# Shaping a minibinder around a tryptophan of a TlpA reductase

A tryptophan sits immediately before the Cys-Gly-Pro-Cys motif of our target, a TlpA family protein disulfide reductase from Uliginosibacterium. A binder of 65 residues approaches it with helices 1 and 3. All structures and effects on binding here are computed, not measured, and may be mistaken.

Target: MTQAGPEQADAALQKLLAREWPDVAGQPQPLARWRGQPLLINFWASWCGPCREEMPQLEAFAQDKARHGVQVLGLAWENPASAAAFLHETQVSYPVLVANGGVREILTALGNPAGGLPFSLLVDAGGRLQAVKLGAFRAGEVARLVAPHAEANGRNLK

Starting binder: SLSFKEFFDAKIKLYRRFGKLDLIPDELFEKLRAFDDLTDDDREMVDLMQENMKLWREEREAAAQ

The two are predicted to dock like this:
């Protein structure tokens, strides 16, 4: 299994950030509307057990945005109707878009050729890849992933 | 005469409700792939799902040691 190099990962991230992705109602939304701030982009699906298990930690992190400055975005890798039905039953406060079609090439270049879920990216305010997380966050891991990179942007986050 | 989407949603919701997603038999994935209205995006999702359930099963088995 071939690991992508830094240039390939950066190019794939720019393709991801430049695309419009449908929201759960099917309306195209430019991912660029959330640029200009650090992003935690979480790829998930409603059929993904570990994704659902980590959602409370992601939601708590998203609710604490005033302290850490990071915007959480969900990218559901399934059809919009399935994602919407699940989210109707499971509240999250962060925006969720649908990652339909052509996503495997992007994830392969970002270091996830198997397409394992959940998969998360930390992106800085300038659109640069800071970190990736393969698999579900264990307790406290979201904060630990963010903390080293938050120090580069300010002194108020640990 | 269920559509792919109707069959998928019904079966996956059922397995999810009982906590049995990693026990979905390969036969069910083959039935899903056989629907006439299966799109290329649908096929990608079915493949992804089957591969992820294999990975999760392996992780659970390793953690049980």

Each step mutates the best design so far and is compared with it.

## The rim and the scaffold

Step 1. The binder's D41, on helix 3, rests against the target's G101. What does removing its charge with D41->N do?

Result: Predicted binding is about the same, and D41 stays. Asparagine keeps the G101 contact, leans on the target's N100 and hydrogen-bonds to its backbone. A bond at the rim may gain little over bonding with water.

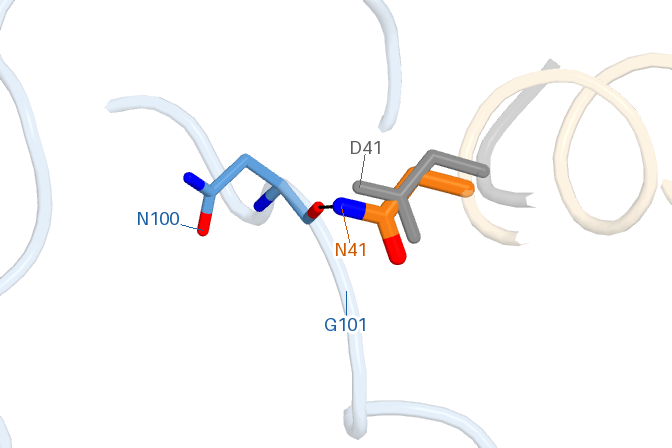
D41->N beside target N100 and G101, with the old side chain in gray, the new one in orange and the target's residues in blue. Dashes in these pictures mark polar contacts in a single prediction; the description keeps to bonds found in a majority of the models.

Step 2. The binder's loop residue L21 lies against that tryptophan, the target's W47. Does the branching change of L21->I matter?

Result: The prediction hardly moves, so L21 remains. Isoleucine also touches W47, suggesting that either hydrophobic shape serves.

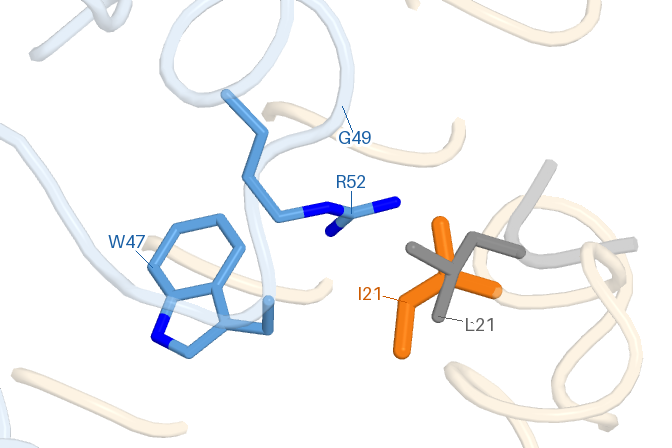
L21->I near target W47, G49 and R52.

Step 3. On helix 3, the binder's W56 contacts the target's W47, C48 and P50 and hydrogen-bonds to the backbone of L117. What about a smaller ring, W56->Y?

Result: The two designs come out level in the prediction, and W56 is retained. Tyrosine loses W47 but keeps the rest, so that contact seems dispensable here.

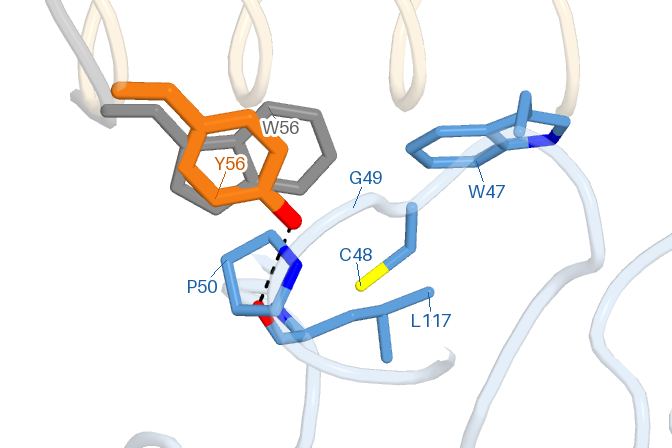
W56->Y with target W47, C48, G49, P50 and L117.

Step 4. The binder's E51, also on helix 3, only grazes the target's A114. What happens when E51->D shortens it?

Result: No real change in binding is predicted, and E51 stays. Aspartate forms a salt bridge with the target's R104, but exposed charge pairs often barely repay the cost of shedding water.

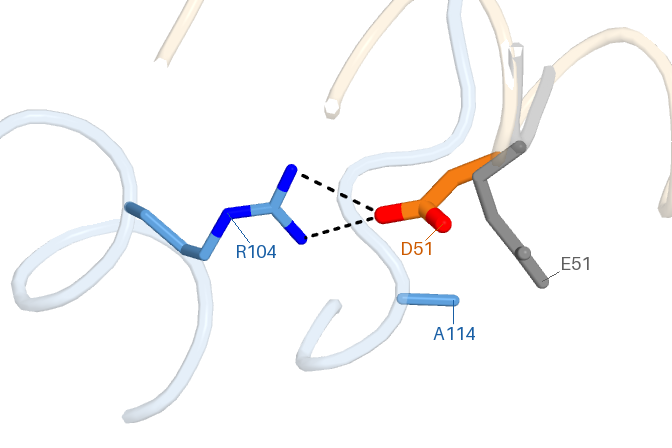
E51->D near target R104 and A114.

Step 5. On helix 1, the binder's K13 just brushes the target's E89. How does K13->R compare?

Result: The prediction calls it a draw, leaving K13 in place. Arginine keeps the positive charge but finds no lasting partner on the target.

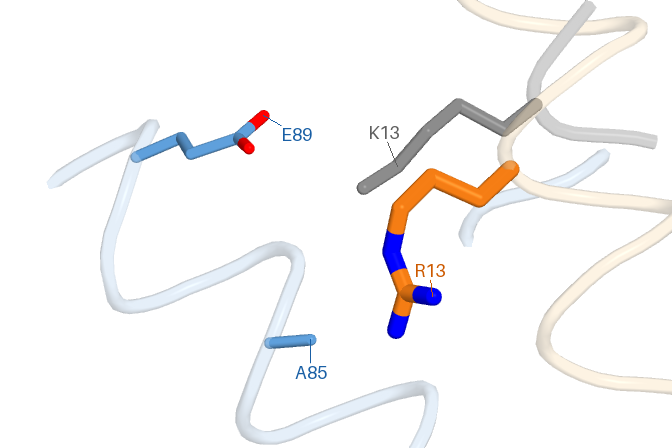
K13->R near target A85 and E89.

Step 6. The binder's L32, on helix 2, has no stable contact with the target. Does L32->M register?

Result: Predicted binding is essentially unchanged, and L32 is kept. Methionine also stays clear of the target, and the fold presumably accepts either.

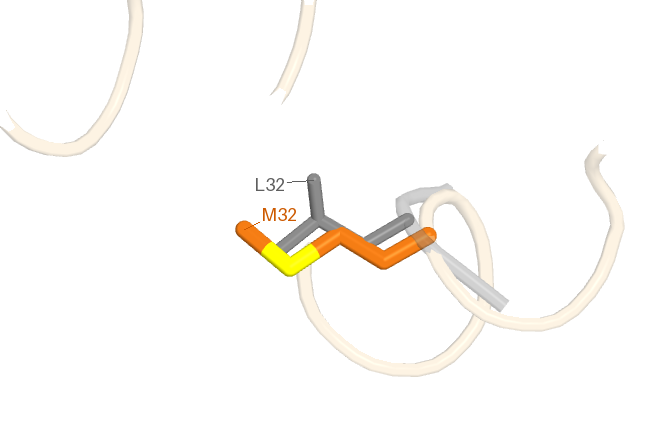
L32->M, with no target residue close enough to be drawn.

## Helix 3 along the cysteine motif

Step 7. The binder's N52 sits against the target's W47 and G116 and hydrogen-bonds to the backbone of G115 and L117. What follows from N52->D, similar in shape but charged?

Result: The variant comes out behind in the prediction and is dropped. Its placement on the target is uncertain. Asparagine both donates and accepts hydrogen bonds, whereas aspartate only accepts, and probably brings an unpaired charge against the loop.

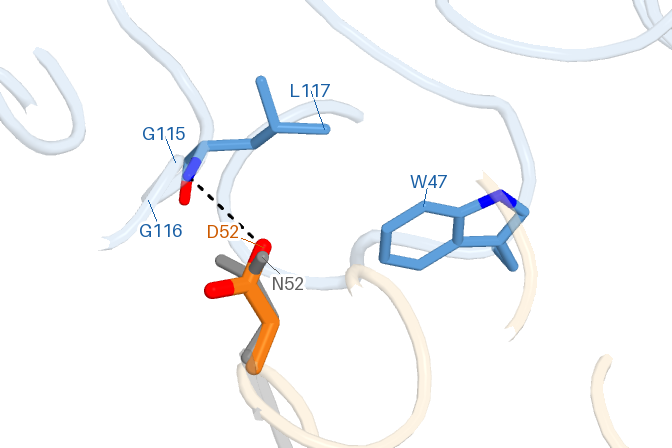
N52->D with target W47, G115, G116 and L117.

Step 8. Starting again from N52 and its backbone bonds, what does the neutral, polar N52->T do?

Result: It is predicted to impair binding, so N52 stays. Again no reliable pose emerges. Charge cannot explain both losses, which suggests that the loop needs the amide's reach and bonding pattern.

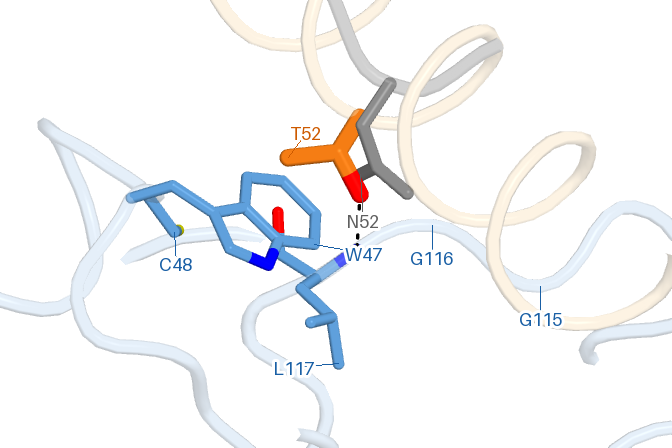
N52->T with target W47, C48, G115, G116 and L117.

Step 9. One turn earlier, the binder's M49 lies on the target's W47. How does another hydrophobic residue fare, with M49->L?

Result: Leucine falls behind in the prediction and is set aside. The bound arrangement becomes uncertain. Flexible, unbranched methionine may fit the indole ring in a way that forked leucine cannot.

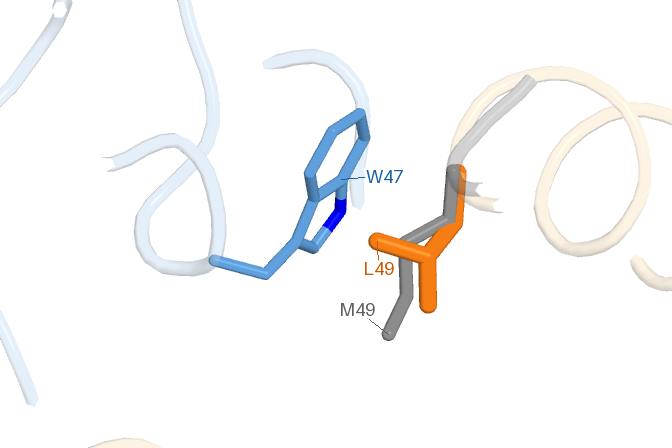
M49->L beside target W47.

Step 10. Return to the binder's W56, against the target's W47, C48, P50 and L117 backbone. What if W56->E replaces the ring with an acid?

Result: This is predicted to improve binding, and E56 joins the best design so far. Glutamate touches P50 and hydrogen-bonds to the backbone of the target's G49. On helix 1, the binder's K5 and D9 reach the target's N79 and R16 reaches S46, while D9 loses its hydrogen bond to S82.

G49 lies at the start of a target helix, where free backbone NH groups welcome a negative charge. That may explain why an acid gains what a different ring did not.

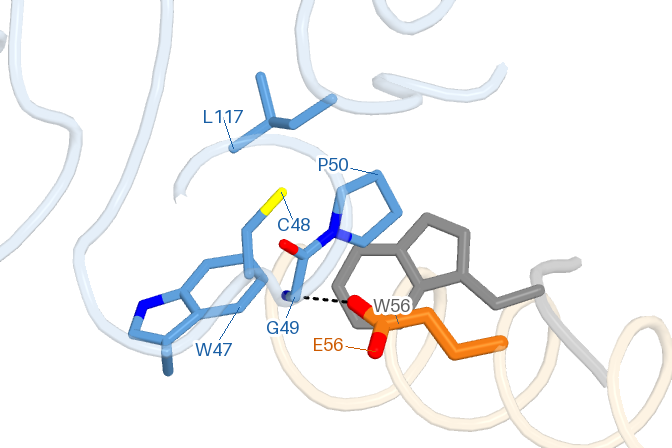
W56->E with target W47, C48, G49, P50 and L117.

## Around the second tryptophan and its loop

Step 11. The binder's F8, on helix 1, scarcely reaches the target's N79. What comes of F8->L?

Result: Leucine comes out ahead in the prediction and is carried forward. Its own contact is equally faint. The binder's D9 trades packing on the target's S82 for a hydrogen bond, and R16 leaves S46. The direct contacts do not explain the gain, though a smaller side chain may let helix 1 settle differently.

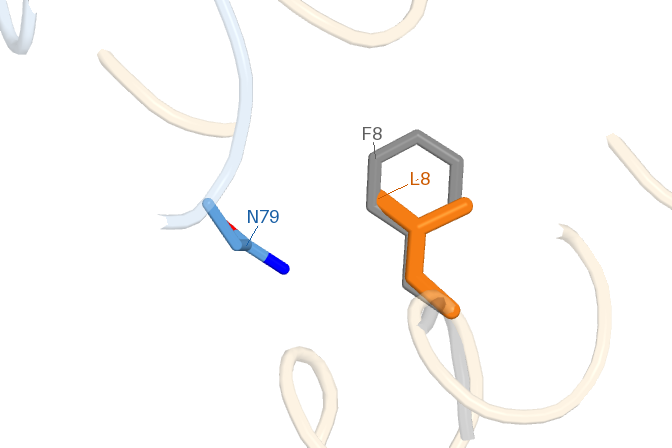
F8->L near target N79.

Step 12. The binder's E44, on helix 3, lies against the target's W77 and R104 and hydrogen-bonds to the R104 backbone. What does E44->T do?

Result: Predicted binding is greatly impaired, and E44 stays. The variant cannot be placed with confidence. Threonine is probably too short to lie along W77 and reach the backbone, and it lacks the charge that suits this helix start.

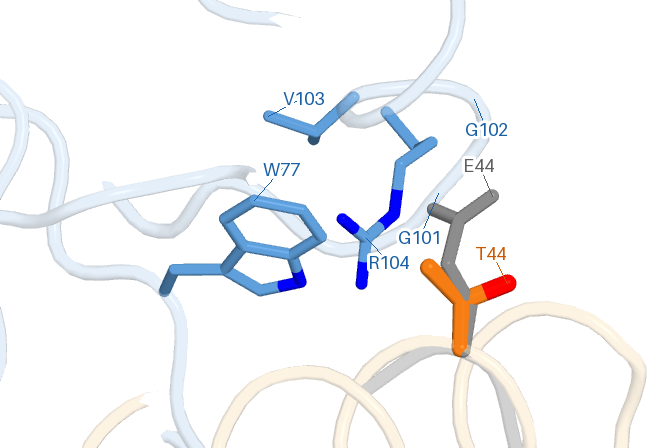
E44->T, laid onto the earlier design's pose, with target W77, G101, G102, V103 and R104.

Step 13. The binder's L48 nestles among the target's W47, W77, G115 and L117. What happens with the smaller L48->V?

Result: The prediction puts valine ahead, and it is adopted. It keeps W77 and G115, gains R104, and gives up W47 and L117. Less bulk may let helix 3 seat more comfortably.

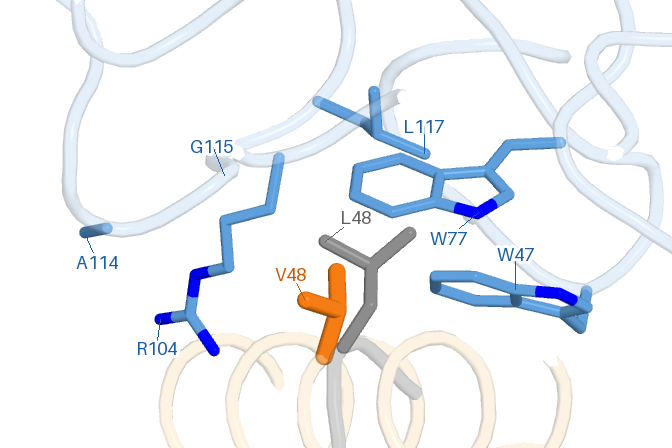
L48->V with target W47, W77, R104, A114, G115 and L117.

Step 14. The binder's V48 now touches the target's W77, R104 and G115, while N52 still bonds to the G115 and L117 backbone. What do V48->Y and N52->L do together?

Result: The pair comes out far behind in the prediction and is discarded. There is no dependable pose. Tyrosine may crowd the site, and leucine cannot make the amide's bonds, but their effects cannot be separated.

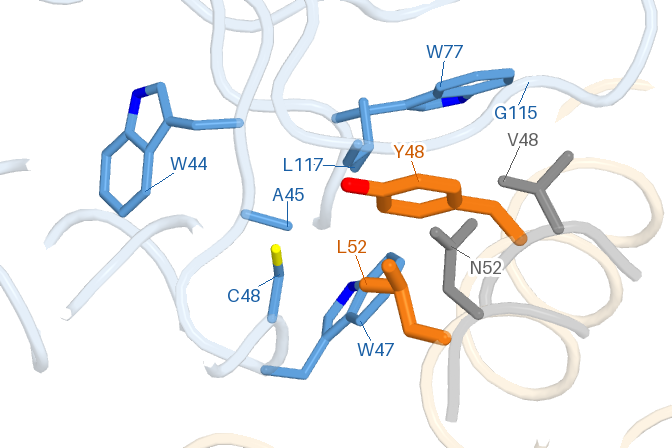
V48->Y and N52->L, laid onto the earlier design's pose, with target W47, W77, G115 and L117 among the residues drawn.

Step 15. The binder's L8 only skims the target's N79. How does L8->Y, a ring with a hydroxyl, compare?

Result: Tyrosine is predicted to impair binding, so L8 remains. It hydrogen-bonds to the target's W47 and touches E78 and N79. However, the binder's D9 loses N79, I12 loses W47, and D41 loses a bond to the G102 backbone. Both aromatics trail leucine here, suggesting that a ring displaces useful neighbors.

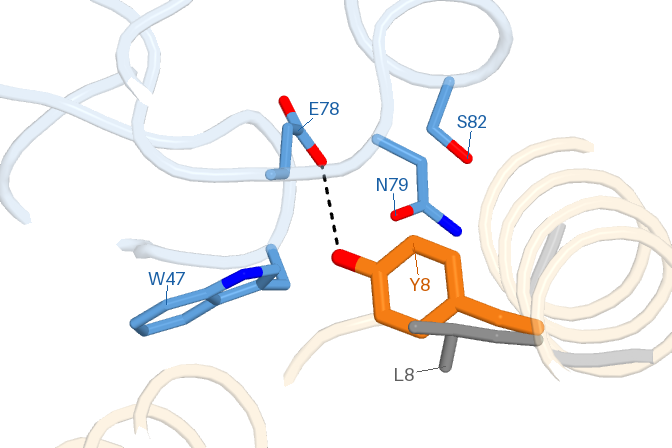
L8->Y with target W47, E78, N79 and S82.

## Across helices 3 and 1

Step 16. The binder's N52 bonds to the target's G115 and L117 backbone, and E56 bonds to G49 and touches P50. What is the effect of combining N52->D with E56->L?

Result: A large loss of binding is predicted, and neither mutation is kept. No trustworthy pose is found. N52->D was already unfavorable alone, and leucine cannot bond to G49, though its share of the loss is unknown.

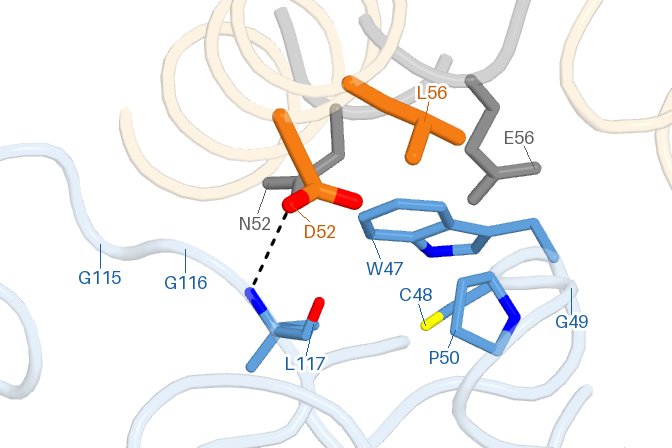
N52->D and E56->L with target W47, G49, P50, G115 and L117 among the residues drawn.

Step 17. The binder's M45 touches the target's W77 and E78, while E51 now has no lasting contact. What about M45->I with E51->Y?

Result: Together they are predicted to improve binding, and both are carried forward. Isoleucine keeps only E78, and tyrosine lies on the target's A114 and G116. Elsewhere, the binder's I12 gains S82, Y15 gains W47 and R16 regains S46. D9 loses N79, L21 loses W47, and D41 loses its G102 backbone bond.

A flat ring plausibly covers the small loop residues better than either acid did, but neither mutation was tested alone.

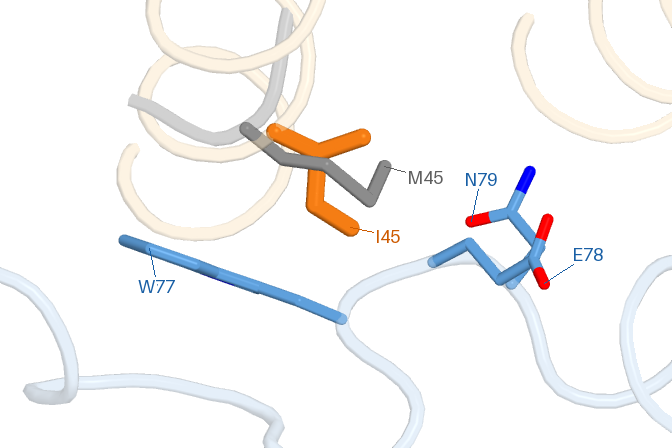
M45->I with target W77, E78 and N79.

Step 18. The binder's K5, on helix 1, rests on the target's N79. What does reversing its charge with K5->E do?

Result: The variant lands far behind in the prediction, so K5 stays. Glutamate still touches N79, and the binder's D9 and L21 regain N79 and W47, but the new contacts of I12, Y15 and R16 disappear. Repulsion from the target's nearby E78 may shift helix 1.

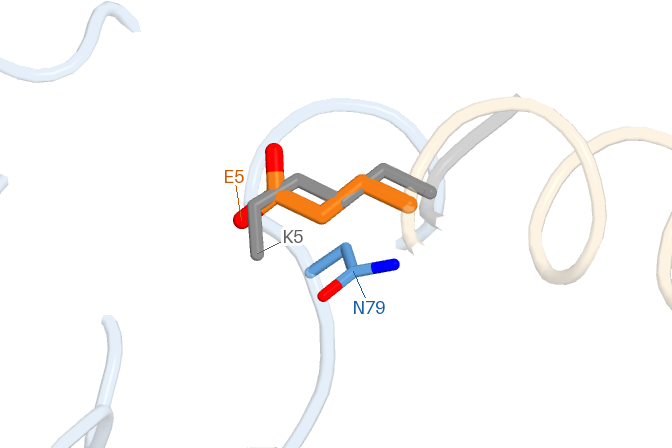
K5->E beside target N79.

## The whole interface

The best design overall is that of step 17, carrying F8->L, M45->I, L48->V, E51->Y and W56->E. It comes out far ahead of the start in the prediction, with a confidently modelled interface.

Final binder: SLSFKEFLDAKIKLYRRFGKLDLIPDELFEKLRAFDDLTDDDREIVDVMQYNMKLEREEREAAAQ

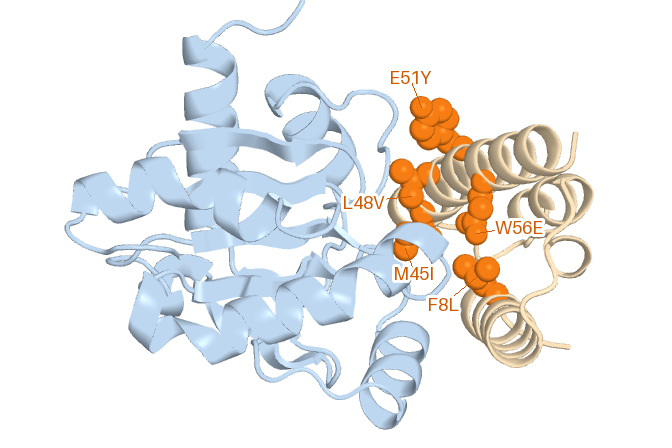
The final complex, with the target pale blue, the binder pale orange and side chains that differ from the start as orange spheres.

What does this target want? The predictions favor surrounding its W47 with the binder's I12, Y15, V48, M49, N52 and M53, with methionine rather than leucine at 49. They also favor polar groups that meet the target's backbone: the binder's E44 at V103 and R104, N52 at G115 and L117, and E56 at G49.

Modest hydrophobic side chains are favored at binder positions 8 and 48, and I45 with Y51 is favored as a pair. On helix 1, the model has K5 touching the target's N79, D9 bonding to N79 and S82, and R16 forming a salt bridge with E89.

The predictions argue against replacing N52, shortening E44, placing a ring at 8 or putting an acid at 5. Extra polar contacts from positions 41 and 51 bring no predicted gain.